The target was the 4Fe-4S-binding domain of NfuA, an Fe-S cluster biogenesis protein from Actinomycetes.

Target sequence: MTIDQAQLEQLKQTLQADDYRLDVDVQGDSADVAIVAGPDACEECLVPKPLMQSMLAPVLGVQPDSIRLTYPTDKA

Starting minibinder sequence: SRRMRNRIRHFNNLARIVRSYLREYRRLKRMGGRAREARRHVRRILKAHKAMLKFFKQIVRGQPDSRDQRRLIRDIQRLIDSIENAL

Co-folded model of the target and the binder:
């Protein structure tokens, strides 16, 4: 499956405008995705992980359940 | 059939997302007996979620096979509106 780089860049830029950084590492049919909050970001304002996974999946070319998503509000 | 499998996936995704919103609402409500403060915080969060859904609509417009995603976005918008009306 192929990453849609144009849509991924659009998502990165939208998150960057709210002071989030999106780090993506696609490994075959799975992906590690981390969203890192800067000092001005609203840590609790990201959509629930299942919605983010559902939107990321076609952009990254993986299934939603194969995305290991890390949010700034995750414990430890 | 393909159509039936797609509808099951959509329902399962919606169910996961609904449970996540309810968990967050209950967690914020448990911030003590400050119901007004909890309502304001939930409203701020829902406003940010609506902005992100607007963005997701733009992303799916560029995808050739986005019917399930468009339906999911619409269903989540309705859920957000319901939560806001209950605040």
């Amino acid at each position: 499956m192929t990453i849609d780089q144009a849509q991924l860049e659009q998502l990165k830029q939208t998150l960057q405008a709210d002071d989030y950084r999106l780090d993506v590492d696609v490994q075959g049919d799975s992906a590690d995705v981390a969203i890192v909050a800067g000092p001005d970001a609203c840590e609790e304002c990201l959509v629930p992980k299942p919605l983010m996974q559902s939107m990321l999946a076609p952009v990254l070319g993986v299934q939603p359940d194969s995305i290991r998503l890390t949010y700034p509000t995750d414990k430890a | 059939s393909r159509r039936m499998r797609n509808r099951i996936r959509h329902f399962n995704n919606l169910a996961r997302i609904v449970r996540s919103y309810l968990r967050e609402y209950r967690r914020l409500k448990r911030m003590g007996g400050r119901a007004r403060e909890a309502r304001r915080h939930v409203r701020r969060i829902l406003k940010a979620h609506k902005a992100m859904l607007k963005f997701f609509k733009q992303i799916v417009r560029g995808q050739p096979d986005s019917r399930d995603q468009r339906r999911l976005i619409r269903d989540i918008q309705r859920l957000i509106d319901s939560i806001e009306n209950a605040l």

All structures and binding effects here are model predictions, and experiments might show something different.

## Step 1: His10Leu

Replacing His10 with leucine in the binder's first helix reduced predicted binding. The histidine had no steady contact with the target, yet the leucine variant could not be placed with confidence. The contacts did not explain the loss, and the starting design remained the parent sequence, the one on which the next replacement was made.

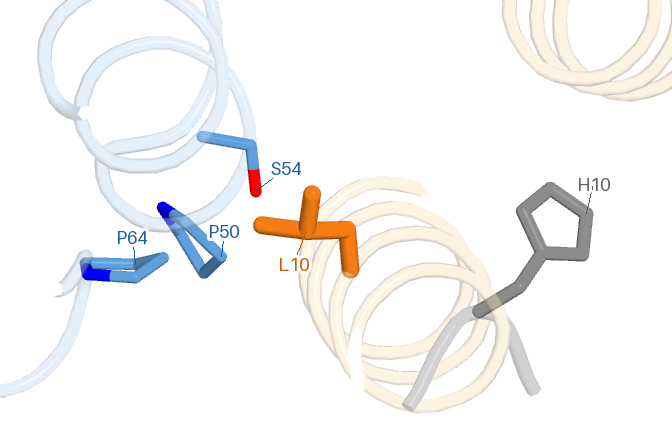
His10Leu overlaid on the parent's pose, with the old side chain in gray, the new one in orange, and target Pro50, Ser54 and Pro64 in blue. Dashes in these pictures mark polar contacts in a single prediction; only those that persist from model to model count as bonds in the text.

## Step 2: Gly62Pro

With Gly62Pro, predicted affinity fell sharply. The glycine, at the end of the binder's second helix, had only grazed target Gln7, and the variant had no reliable pose. Proline restricts the backbone and lacks an amide hydrogen, so it may have distorted the end of the helix.

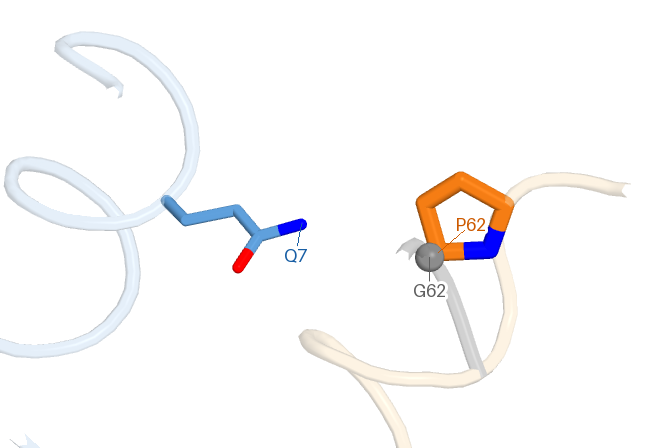
Gly62Pro beside target Gln7.

## Step 3: Phe56Leu

Phe56Leu, in helix 2, greatly reduced predicted binding. The phenylalanine had rested on a hydrophobic patch formed by target Val47, Leu51, Met52 and Met55, whereas with leucine the binder's position became uncertain. Leucine is also hydrophobic, but it probably covered this patch less well than the broad aromatic ring.

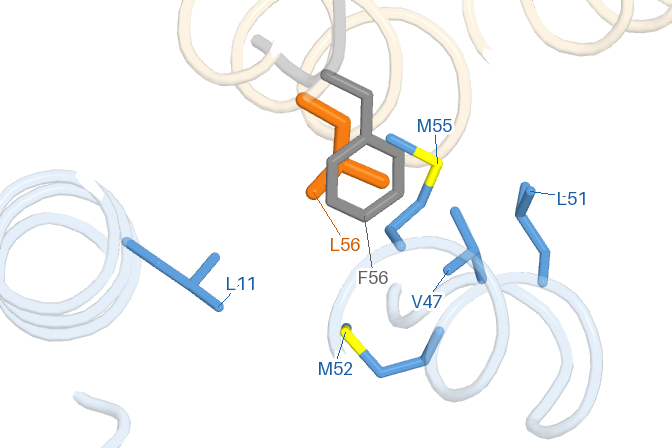
Phe56Leu among target Leu11, Val47, Leu51, Met52 and Met55.

## Step 4: Leu53Tyr, Gly62Leu, Gln69Tyr

Together, Leu53Tyr, Gly62Leu and Gln69Tyr caused a large drop in predicted affinity. Binder Leu53 and Gly62 had brushed target Leu51 and Gln7, respectively, while Gln69 in the binder's third helix lay against target Met55. No convincing complex emerged. Each replacement added bulk, so crowding was plausible, but none could be singled out.

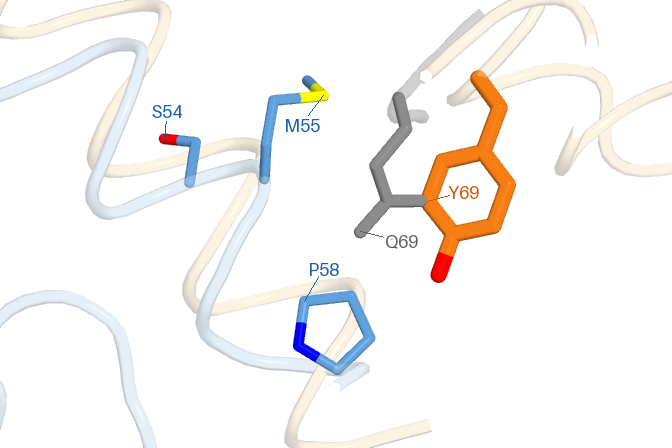
Gln69Tyr overlaid on the parent's pose, near target Ser54, Met55 and Pro58.

## Step 5: Arg7Phe

Predicted affinity rose with Arg7Phe in helix 1. The arginine had no stable target contact, and the phenylalanine only grazed target Met55. More happened nearby, where binder His10, Phe11 and Leu14 all settled against target Leu51. Meanwhile, binder Phe56, Gln63 and Gln69 lost their respective contacts with target Met52, Pro58 and Met55.

Exchanging a charge for a hydrophobic ring may have helped helix 1 lie against this nonpolar surface. The variant became the parent sequence.

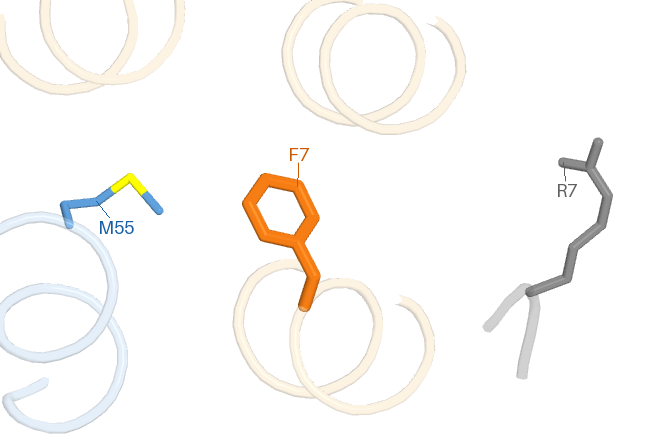
Arg7Phe near target Met55, with the old binder laid onto the new pose.

## Step 6: Met52Ser

The binder replacement Met52Ser lowered predicted affinity steeply. From helix 2, the methionine had reached target Leu11, Leu15, Val47 and the target's own Met52. With serine, no dependable pose was found. A short, polar side chain probably left this hydrophobic site unfilled.

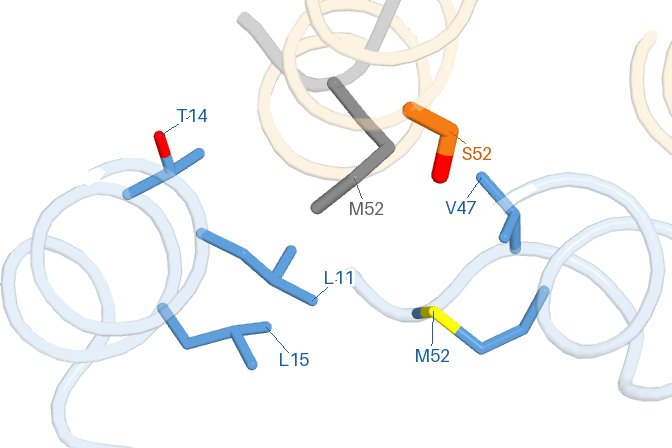
Met52Ser overlaid on the parent's pose, among target Leu11, Leu15, Val47 and Met52.

## Step 7: Arg44Ser, His49Asn, Phe56Arg

Predicted binding was much reduced by Arg44Ser, His49Asn and Phe56Arg, all in helix 2. Binder Arg44 had hydrogen-bonded to the backbone of target Asp40 and leaned on target Cys42. Binder His49 had met target Cys45, and binder Phe56 had covered target Val47, Leu51 and Met55.

The variant adopted a different pose, in which its Ser44 skimmed target Ser54, Ala57, Pro58 and Pro64, while its Asn49 and Arg56 had no steady partners. Losing the hydrogen bond and bringing a charge to a hydrophobic patch could both have contributed.

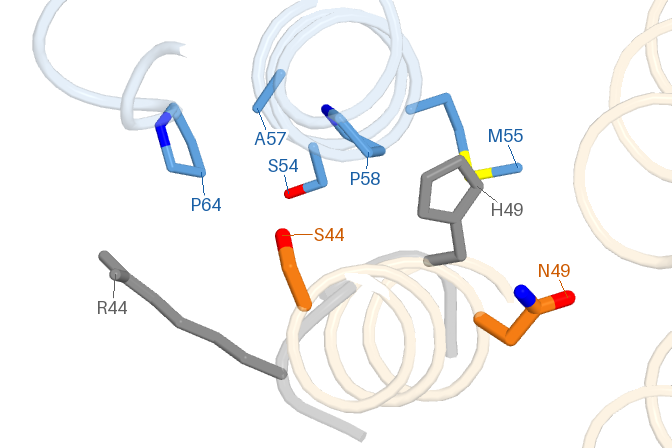
Arg44Ser and His49Asn, with the old binder laid onto the new pose, near target Ser54, Ala57, Pro58 and Pro64.

## Step 8: His10Ile, His49Met, Gln58Ser

Combining His10Ile, His49Met and Gln58Ser sent predicted affinity far below the parent's. Binder His10 had sat against target Pro50 and Leu51, binder His49 had touched target Cys45, and binder Gln58 had hydrogen-bonded to target Gln10. The variant's placement was too uncertain to tell which change mattered.

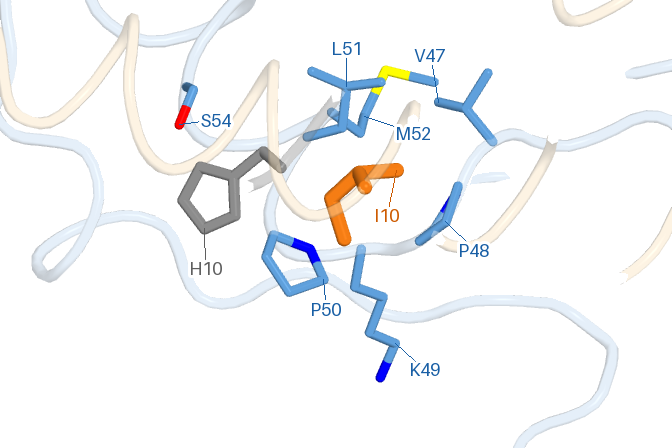
His10Ile overlaid on the parent's pose, near target Pro50, Leu51 and their neighbors.

## Step 9: Phe56Leu

Phe56Leu, this time in the parent sequence carrying Phe7, reduced predicted binding. Where the ring had spanned target Val47, Leu51 and Met55, leucine reached only Met55. Binder Met52 and Phe55 gained contact with that same target residue, and binder Arg44 with target Cys45, while binder Ile59 lost target Val59. These adjustments apparently could not make up for the narrower coverage, and Phe56 stayed.

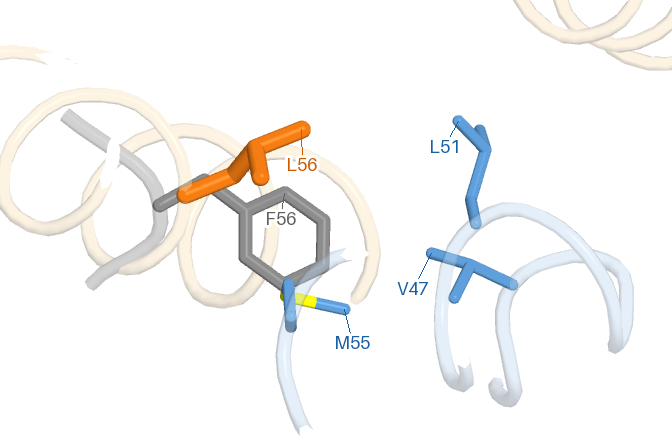
Phe56Leu beside target Val47, Leu51 and Met55.

## Step 10: Tyr21Glu

Tyr21Glu in helix 1 brought a large fall in predicted affinity. The tyrosine had lain against target Glu44, and the variant could not be positioned reliably. Repulsion between the two glutamates was a likely reason, perhaps compounded by loss of the ring's packing.

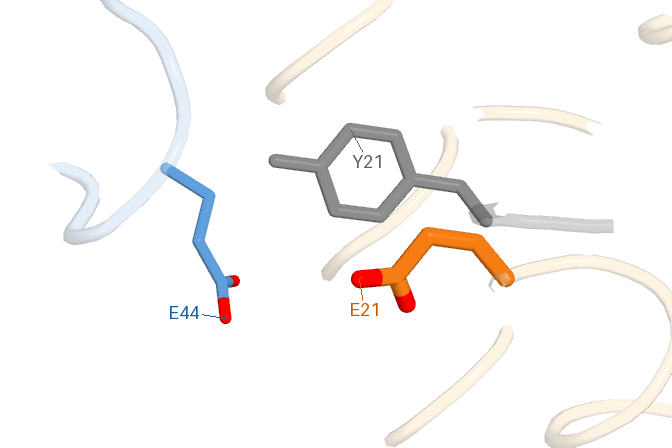
Tyr21Glu overlaid on the parent's pose, beside target Glu44.

## Step 11: Phe7Leu, Leu14Phe, Ala48Leu

After Phe7Leu, Leu14Phe and Ala48Leu, predicted binding was far weaker. Binder Phe7 had brushed target Met55, while binder Leu14 and Ala48 had fitted against target Leu51 and Cys45, respectively. No trustworthy pose remained. The larger side chains at positions 14 and 48 may have crowded the interface, although neither was tested alone.

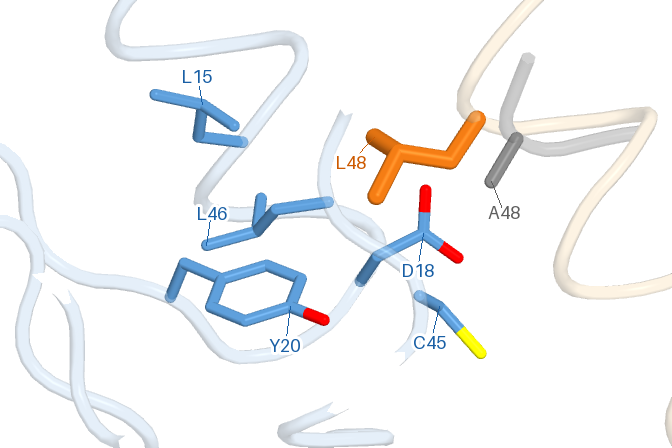
Ala48Leu among target Leu15, Asp18, Tyr20, Cys45 and Leu46.

## Step 12: His49Phe, Met52Ile, Phe56Leu

The helix 2 replacements His49Phe, Met52Ile and Phe56Leu strongly reduced predicted binding. The original side chains had covered a strip of the target running from Cys45 through Val47 to Met55, and without them the complex was poorly defined. All the new residues were hydrophobic, which suggested that shape mattered here as well as nonpolar character.

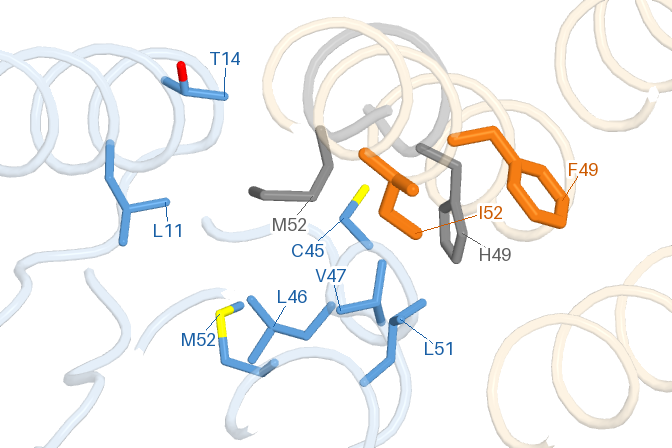
Met52Ile and His49Phe overlaid on the parent's pose, near target Leu11, Cys45, Val47 and Met52.

## Step 13: Ile17Val, Phe55Leu, Phe56Met

Predicted affinity dropped sharply with Ile17Val, Phe55Leu and Phe56Met. Binder Ile17 had rested on target Pro48, binder Phe55 on target Gln7, Gln10 and Leu11, and binder Phe56 on the patch around target Leu51. The variant found no clear placement. Though conservative, these replacements shortened one side chain and removed neighboring rings, possibly giving up too much packing surface.

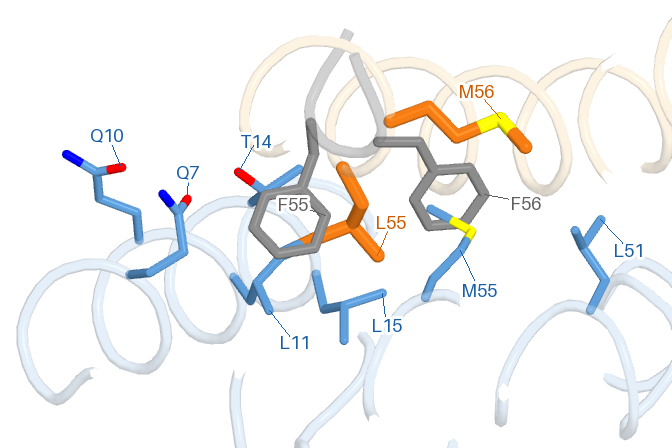
Phe55Leu and Phe56Met near target Gln7, Gln10, Leu11, Leu51 and Met55.

## Step 14: Asn13Met, Leu14Ile, His41Asn

Asn13Met, Leu14Ile and His41Asn left predicted binding greatly reduced. Binder Asn13 had lightly touched target Pro48, binder Leu14 had pressed on target Leu51, and binder His41 had hydrogen-bonded to target Glu44. Altered branching at position 14 or a shorter reach at 41 might have mattered, but there was no reliable pose to show it.

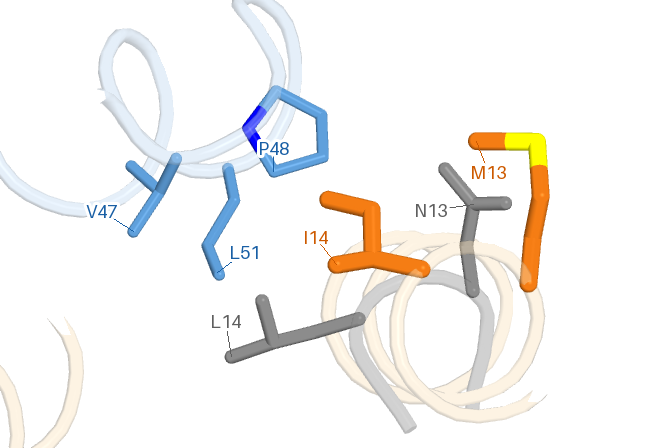
Leu14Ile and Asn13Met overlaid on the parent's pose, near target Val47, Pro48 and Leu51.

## Step 15: His49Gln

On its own, His49Gln produced a steep fall in predicted affinity. The histidine had nestled against target Cys45, whereas the glutamine variant could not be confidently placed. Glutamine can form similar hydrogen bonds, so the flat ring may have been what this site favored.

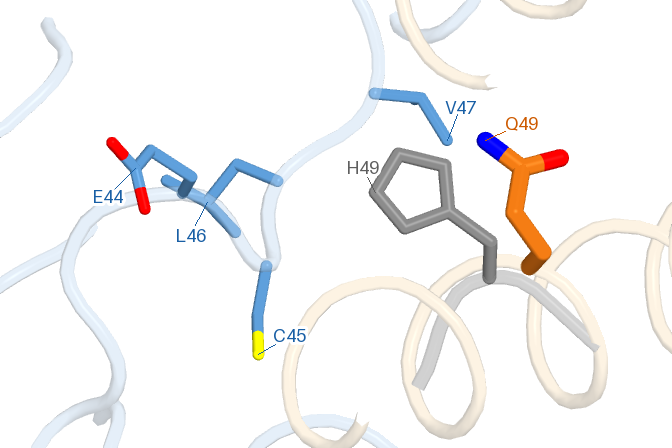
His49Gln overlaid on the parent's pose, beside target Glu44, Cys45, Leu46 and Val47.

## Step 16: Met52Thr, Gln58Lys, Ile59Tyr

With Met52Thr, Gln58Lys and Ile59Tyr, predicted binding was heavily reduced. Binder Met52 had filled the site around target Leu15 and Val47, binder Gln58 had hydrogen-bonded to target Gln10, and binder Ile59 had met target Met55, Pro58 and Val59. The new arrangement was uncertain. Small, polar threonine may have shared serine's drawback at position 52, though the other replacements could also have contributed.

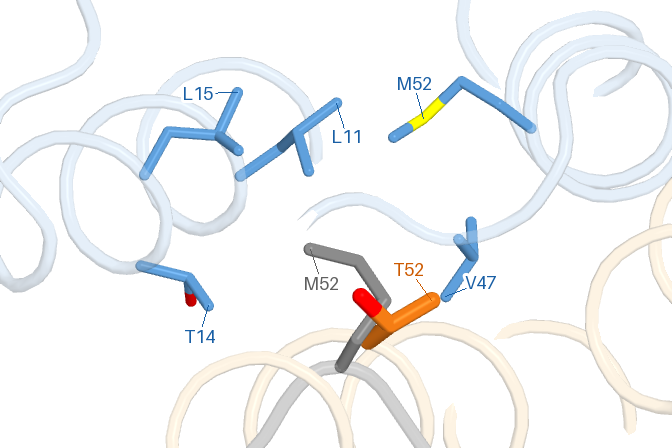
Met52Thr overlaid on the parent's pose, among target Leu11, Leu15, Val47 and Met52.

## Step 17: Ser20Asp, Ala48Ser, Gln69Arg

Ser20Asp, Ala48Ser and Gln69Arg greatly improved predicted binding. Binder Ser48 kept the alanine's contact with target Cys45 and added a hydrogen bond to target Asp18, whose carboxylate is a natural partner for a hydroxyl. Binder positions 20 and 69 had no steady target contact before or after.

Elsewhere, binder Arg3, Leu14 and Met52 gained contacts with target Pro58, Val47 and Met55, respectively, while binder Phe11, Tyr21 and Ile59 lost theirs with target Leu51, Glu44 and Pro58. The new hydrogen bond was a plausible contributor, but no variant isolated it. All three replacements entered the parent sequence.

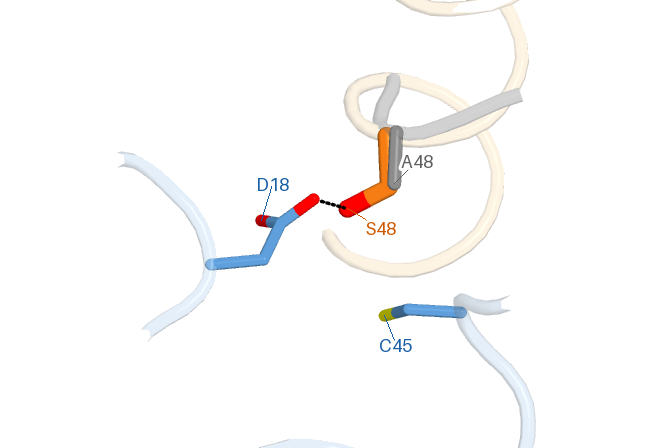
Ala48Ser beside target Asp18 and Cys45.

## Step 18: Phe7Tyr, His41Tyr, Ala51Tyr

Predicted affinity fell with Phe7Tyr, His41Tyr and Ala51Tyr. Binder position 7 still lay against target Ser54, and position 51 still grazed target Thr14. Binder His41 had only brushed target Cys42 and Glu44, whereas tyrosine packed against both and hydrogen-bonded to the glutamate.

Binder His10 also gained a hydrogen bond to target Ser54, binder Ile59 traded target Gln7 for Met55, and binder Arg3 lost target Pro58. These contacts did not readily explain the decline, and the parent sequence was kept.

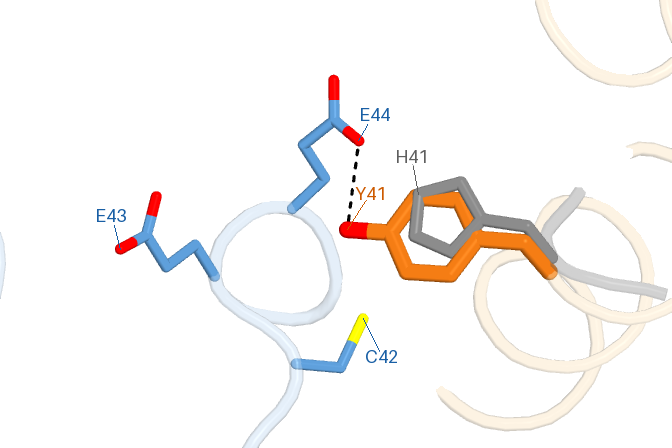
His41Tyr near target Cys42, Glu43 and Glu44.

## What the predictions favor

The best design came from step 17. It carried Arg7Phe, Ser20Asp, Ala48Ser and Gln69Arg, with a confidently modelled interface and much better predicted binding than the start.

Final sequence: SRRMRNFIRHFNNLARIVRDYLREYRRLKRMGGRAREARRHVRRILKSHKAMLKFFKQIVRGQPDSRDRRRLIRDIQRLIDSIENAL

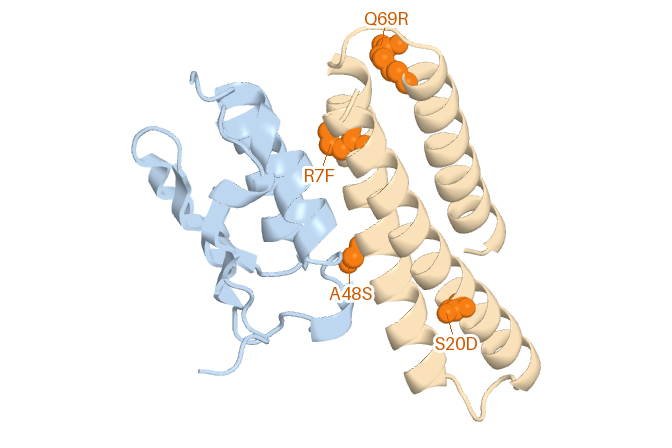
The final complex, with the target in pale blue, the binder in pale orange and side chains that differ from the start as orange spheres.

The predictions favor a hydrophobic core on binder helix 2: a long, flexible methionine at 52 reaching target Leu11, Leu15, Val47, Met52 and Met55, and phenylalanine at 56 covering target Leu51 and Met55. Binder Phe55 and Ile59 extend this surface toward target Gln10 and Gln7. Helix 1 adds support through binder Phe7, His10, Leu14 and Ile17, along the target stretch from Val47 to Ser54.

Beside that core, they favor histidine at binder position 49 against target Cys45. The best design also has a small hydrogen-bond donor at 48 for target Asp18 and an arginine at 44 for the backbone of target Asp40, though neither position was changed alone.

The binder changes they most clearly disfavor are a small polar residue at 52, loss of the ring at 49 or 56, a negative charge at 21 near target Glu44, and proline at 62.